# A nanobody at the surface of initiation factor IF-1

The target, translation initiation factor IF-1 from Candidatus Absconditabacteria: MSNQDAIVVEGVVEKILGGGDYQIKIDDMDMVVKAYASGKIKKNNIKIIEGDRVQVELNEYDPQKGRIIYRSNISK

The starting nanobody: QVQLVESGGGLVQPGRSLRLSCAASGYISSNAVRAWYRQAPGKQRELVASIFSGGSTLYADSVKGRFTISRDNGKNTVYLQMNSLKPEDTAVYYCNVKHRPYWGQGTQVTVSS

Folding the sequences together gives this model.
């Protein structure tokens, strides 16, 4: 799954939505993406909170949905 | 083996238009995700526009309203129509397609008086 050449964008976690979903504001694009944490994020017990910077793999059919594949150590 | 060839760049005055083309040699799915990126000297390559499998499009804020991405289902070709060009749009423009991590030579767009 992560080996696909998908469109990846960066952004900041704006809100934790519950149910495993996060609202991400995308850098340099006037858009918000609803994303869930990837299996790798969950397997490594990486907790995602508001303000975290993340990389989001966009859904190939609906760019307003995505999957968080990376969390940066540097917030903001 | 898919090769992507960008064309249509050039030197133009501010306010003018250009249409970029990206032709693929080899097979790609007609609905594969396609994207345009650009890279100005000294800067990182940035996403400009994308067209998704379902037909939805995505644009960087800096080009929204001025650029339009489209595809021709029968020709393995994606286009970028660039209107109201600004000096800030000066860059080498590259196309990309799903499942291909490599880049072609790109096409130079220079917007200057």
């Amino acid at each position: 799954m992560s080996n696909q050449d998908a469109i990846v964008v960066e952004g900041v976690v704006e809100k934790i939505l519950g149910g495993g979903d996060y609202q991400i504001k995308i850098d340099d694009m006037d858009m918000v993406v609803k994303a869930y944490a990837s299996g790798k994020i969950k397997k490594n017990n990486i907790k995602i909170i508001e303000g975290d910077r993340v990389q989001v793999e966009l859904n190939e059919y609906d760019p307003q949905k995505g999957r968080i594949i990376y969390r940066s150590n540097i917030s903001k | 083996q898919v090769q992507l060839v960008e064309s249509g760049g050039g030197l133009v005055q501010p306010g003018r238009s250009l249409r970029l083309s990206c032709a693929a040699s080899g097979y790609i799915s007609s609905n594969a995700v396609r994207a345009w990126y650009r890279q100005a000297p000294g800067k990182q390559r940035e996403l400009v526009a994308s067209i998704f499998s379902g037909g939805s499009t995505l644009y960087a804020d800096s080009v929204k309203g001025r650029f339009t991405i489209s595809r021709d289902n029968g020709k393995n070709t994606v286009y970028l129509q660039m209107n109201s060009l600004k000096p800030e749009d000066t860059a080498v423009y590259y196309c990309n397609v799903k499942h291909r991590p490599y880049w072609g030579q790109g096409t130079q767009v220079t917007v200057s008086s």

The site ran across the target's N-terminal stretch, the D28 to M31 segment and the L58 to P63 segment, mixing hydrophobic side chains with acidic ones. The nanobody's CDR2 lay against target I7, M29, M31 and L58 through P63, CDR1 touched I7 and E60, and CDR3 reached D5 and E60. Framework residues met D28, M29 and D30. Residues are numbered sequentially along each chain, without an antibody numbering scheme.

All structures and effects here come from a computational model, and real binding may differ. Each variant was built on the best design so far, the incumbent, and compared with it.

## CDR2 and the hydrophobic patch

The first edit, L58->R, replaced a CDR2 leucine that rested on target M29 and M31. It was predicted to be harmful. The model could not place this variant with confidence, perhaps because a charged group is a poor partner for two methionines.

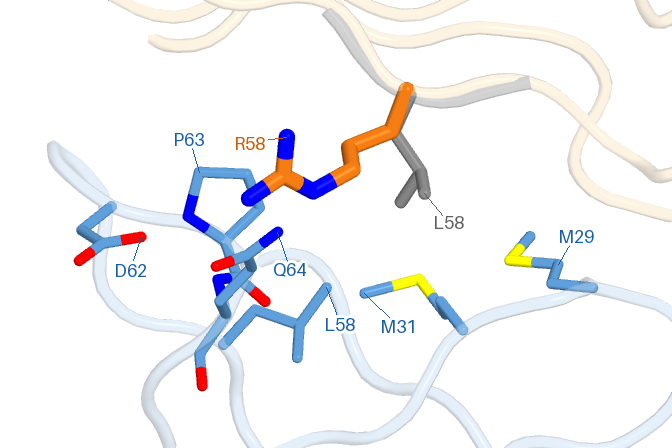
L58->R laid onto the earlier pose near target M29, M31 and P63, with the old side chain in gray, the new one in orange and target residues in blue. Only one of the repeated predictions is pictured each time, with dashes for its possible hydrogen bonds; the text counts only contacts that most of the models share.

S50->K lengthened a CDR2 serine that only grazed target I7. This too was predicted to be harmful, and no reliable pose emerged. A long, charged side chain may be hard to accommodate beside that isoleucine.

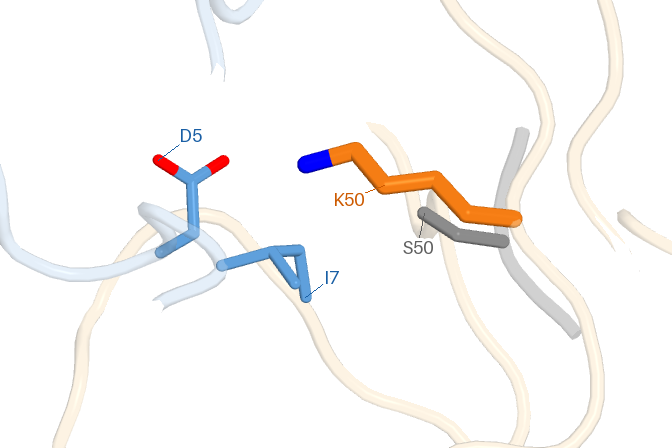
S50->K with target D5 and I7.

L58->I returned to the leucine on target M29 and M31, moving the branch in its side chain closer to the backbone. The prediction was that this would be helpful, and the variant became the incumbent. Isoleucine kept both methionines and also reached target P63, suggesting that its shape suited this nonpolar patch better.

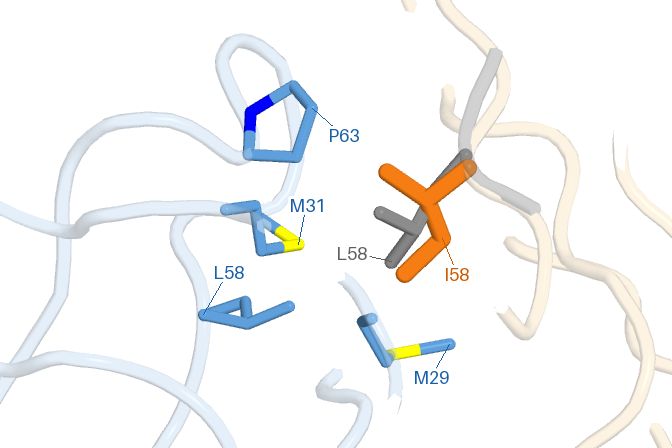
L58->I with target M29, M31, L58 and P63.

## CDR1 and the surface around target I7

N31->D put a negative charge on a CDR1 position with no consistent target contact. The edit was predicted to be harmless but brought no gain, so it was not kept. Aspartate made no lasting contact either, which probably explains the indifference.

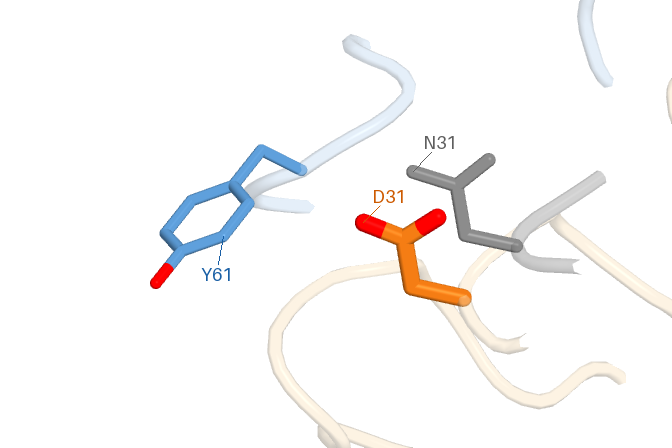
N31->D with target Y61.

V33->F enlarged a CDR1 valine that sat against target I7 and E60. It came out as harmful in the prediction. Phenylalanine kept I7 but lost E60, while binder L47 picked up target I7 and binder F52 picked up N59. The ring may have forced its neighbours into a less favorable arrangement despite those new contacts.

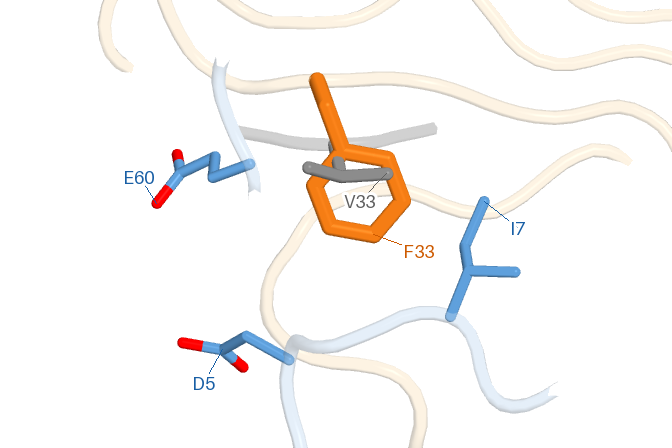
V33->F with target D5, I7 and E60.

S50->R tried another replacement for the serine at the edge of target I7. This one was predicted to be very harmful, and the pose was again uncertain. Together with the lysine result, it suggested that the position has little room for a long cation, although size and charge could not be separated.

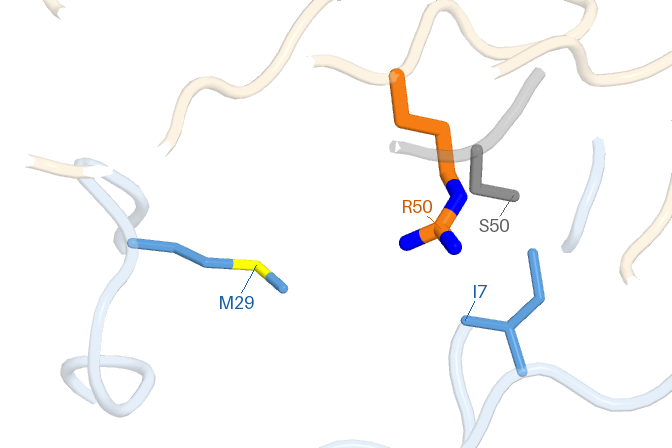
S50->R with target I7 and M29.

## The E60 loop and the N-terminal stretch

S53->R changed a CDR2 serine that lay against target E60 and Y61 and hydrogen-bonded to E60, including backbone to backbone. The edit was predicted to be helpful and joined I58 in the incumbent. Arginine preserved the backbone bond and the packing, and formed a salt bridge with E60. Here the positive charge had an acidic partner within reach, the likely source of the gain.

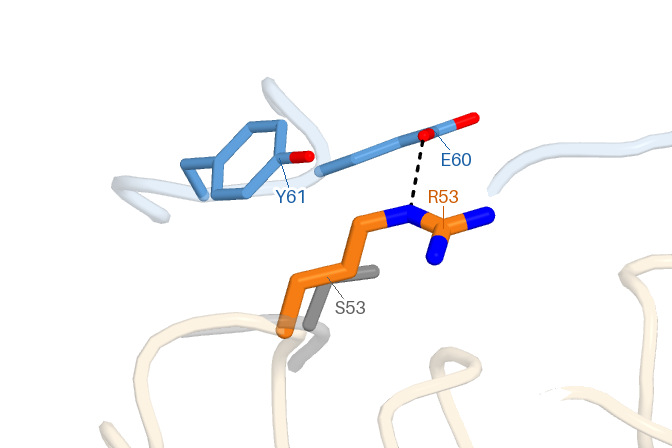
S53->R with target E60 and Y61.

R53->Y exchanged that arginine, with its salt bridge to target E60 and packing on E60 and Y61, for an aromatic ring. The predicted effect was harmful. Tyrosine held the backbone bond and the Y61 contact, and binder F52 gained target N59, but the salt bridge and packing on E60 disappeared. Contact with Y61 apparently could not make up for them.

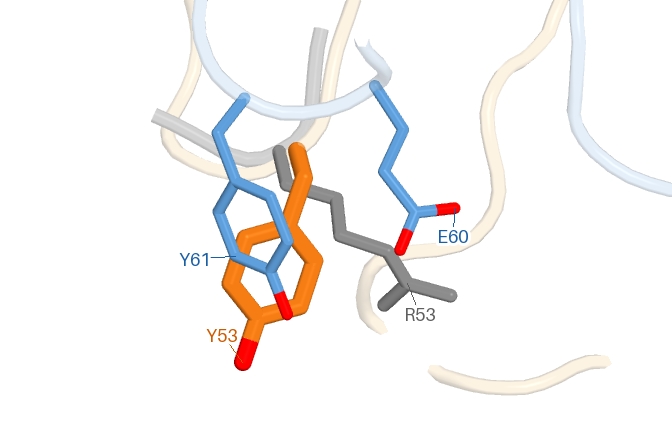
R53->Y with target E60 and Y61.

In CDR3, H99->R replaced a histidine that brushed target Q4 and A6. The swap was predicted to be harmless, with no real advantage, and histidine stayed. Arginine settled against Q4 but formed no salt bridge, so its charge seemed to have little to offer here.

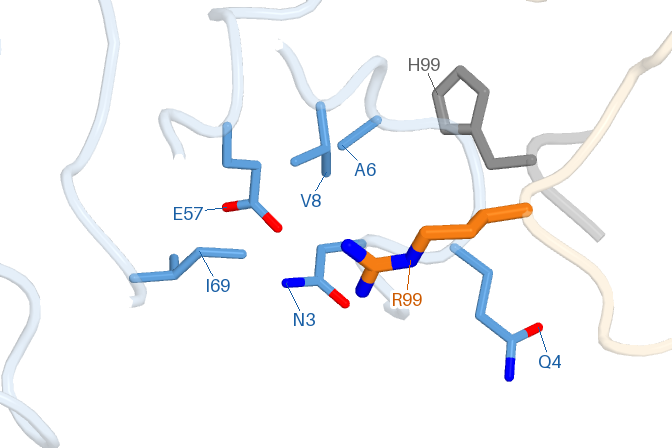
H99->R with target Q4, A6 and V8, the old binder laid onto the new pose.

R53->H put a smaller ring in place of the arginine that paired with target E60 and leaned on Y61. It was predicted to be harmful. Histidine retained the backbone bond and packed on both residues, losing only the salt bridge. Since serine, tyrosine and histidine all lacked that bridge and all trailed arginine, charge pairing was the most plausible explanation.

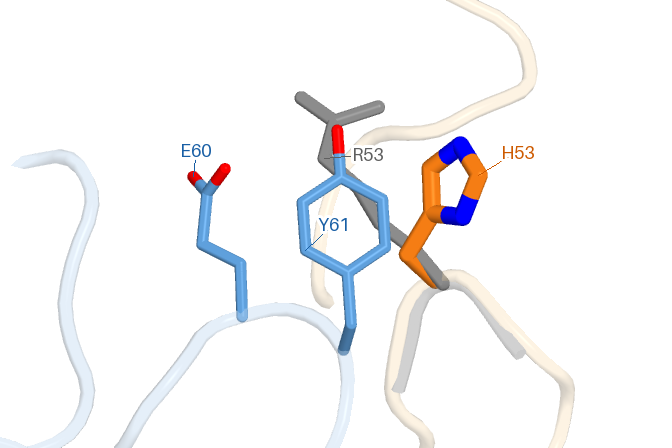
R53->H with target E60 and Y61.

F52->D altered the CDR2 phenylalanine nestled among target I7, L58, E60 and P63. The model predicted a very harmful effect and found no convincing placement for the variant. Aspartate probably removed a central hydrophobic contact while also bringing a negative charge close to E60.

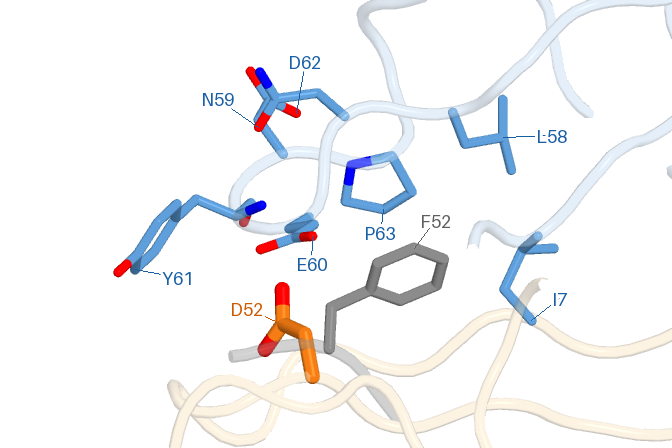
F52->D laid onto the earlier pose, with target I7, L58, E60 and P63.

## CDR3 and the CDR2 contacts

K98->G removed a CDR3 side chain. This lysine had formed a salt bridge with target E60 in the starting design, but in the incumbent it only skimmed D5. Its removal was predicted to be helpful, and G98 was carried forward with I58 and R53.

Glycine itself made only light contact with target Q4 through I7. The more notable change was next door, where binder H99 gained hydrogen bonds to the backbone of target Q4 and A6. Glycine's small size and flexibility likely let CDR3 lie closer to the target's main chain, so an edit may act mostly through its neighbour.

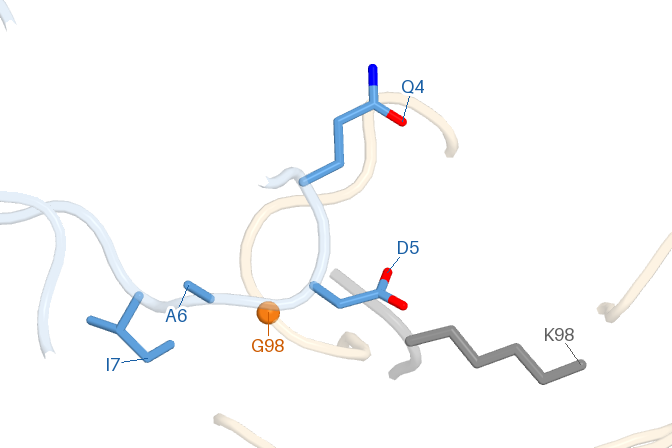
K98->G with target Q4, D5, A6 and I7, the old binder laid onto the new pose.

I58->A trimmed the CDR2 isoleucine that covered target M29, M31 and P63. That was predicted to be very harmful. Alanine reached only M31, and binder D61 lost its hydrogen bond to the M29 backbone. A new salt bridge from binder K64 to target D30 did not compensate. With the leucine and arginine results, this pointed to a need for nonpolar bulk at position 58.

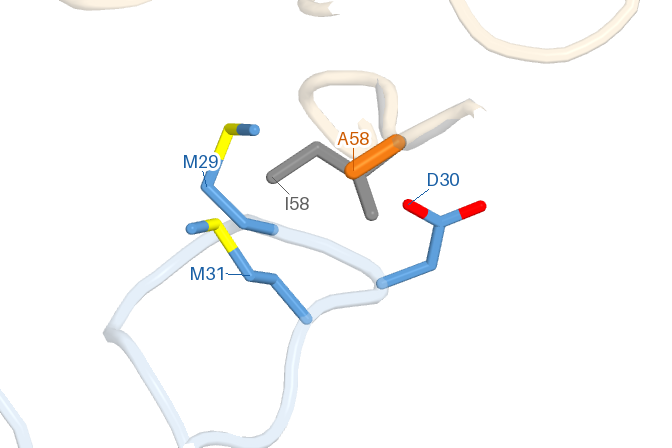
I58->A with target M29, D30 and M31, the old binder laid onto the new pose.

F52->R placed a positive charge where phenylalanine met target I7, L58, E60 and P63. Very harmful was again the predicted outcome. Arginine held only P63, and the nanobody shifted: V33 and S50 left target I7, and R53 lost its backbone bond to E60. In the new pose, binder N31 and V33 met target Y61 and binder Y37 met I7. As both charges fared badly at position 52, the loss of the hydrophobic ring was probably the shared problem.

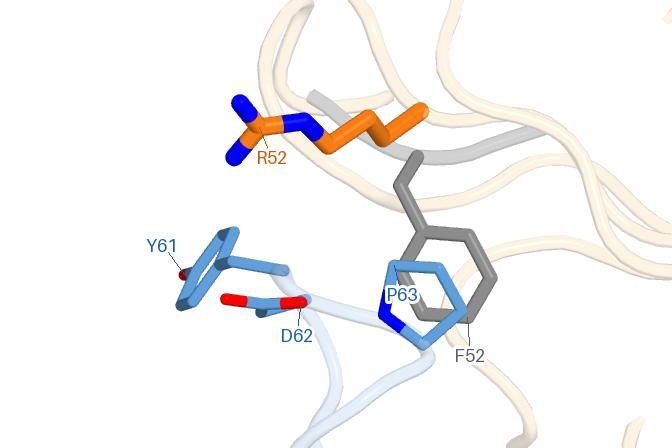
F52->R with target Y61, D62 and P63, the old binder laid onto the new pose.

R100->K kept the charge of a CDR3 arginine that formed a salt bridge with target D5, packed on Q4 and bonded to it backbone to backbone. The substitution was predicted to be harmful. Lysine preserved the salt bridge but lost the Q4 contacts. Binder H99 also lost a hydrogen bond to the Q4 backbone, as did binder D61 to the M29 backbone. Charge alone seemed insufficient, and arginine's broad, flat tip may have helped seat the loop.

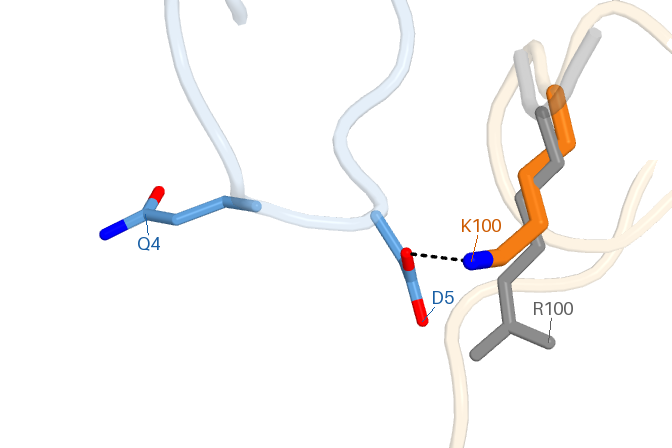
R100->K with target Q4 and D5.

P101->F replaced a CDR3 proline resting on target Q4. In the prediction it was very harmful. Phenylalanine found no stable contact, binder S50 came away from target I7, and binder H99 and D61 lost hydrogen bonds to the backbones of Q4 and M29, respectively. Proline restricts its own backbone, so it may have held CDR3 in a shape that supported the wider interface.

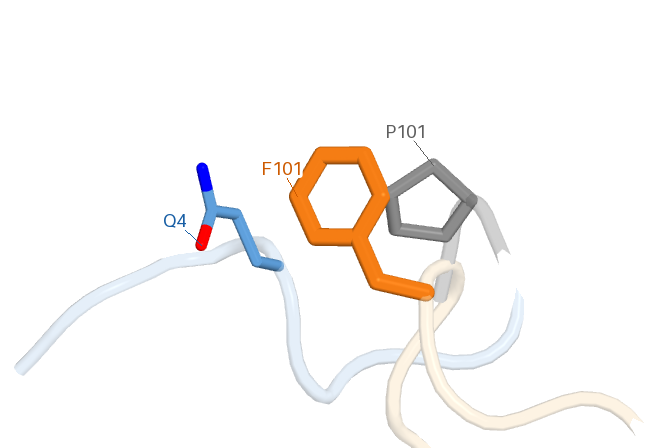
P101->F with target Q4.

## The whole interface

The best design carried S53->R/L58->I/K98->G. It was predicted to be far better than the start, and its interface was modelled with confidence.

Its sequence: QVQLVESGGGLVQPGRSLRLSCAASGYISSNAVRAWYRQAPGKQRELVASIFRGGSTIYADSVKGRFTISRDNGKNTVYLQMNSLKPEDTAVYYCNVGHRPYWGQGTQVTVSS

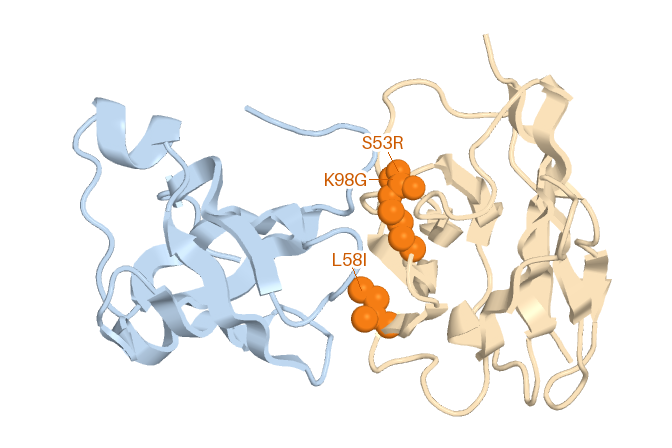
The final complex, with the target in pale blue, the binder in pale orange and side chains that differ from the start as orange spheres.

The predictions favored a hydrophobic core in CDR2, with phenylalanine at binder position 52 against target I7, L58, E60 and P63, and isoleucine at 58 across M29, M31 and P63. Beside that core they preferred compact residues, V33 and S50. Framework L47 and D61 completed the contact with the M29 region, though neither was varied.

At the acidic edges, the model favored arginine at 53 for target E60 and at 100 for D5 and Q4. In CDR3 it preferred glycine at 98 and proline at 101, flanking the residues that bonded to the target's N-terminal backbone. Positions 31 and 99 each tolerated the one substitution tried, before G98 was introduced.

The predictions argued against charged residues at 50, 52 or 58, a bulky ring at 33 or 101, shrinking 58 to alanine, and giving up either arginine. On this acidic surface, added positive charge was predicted to help only where it found a carboxylate partner and left the hydrophobic packing intact.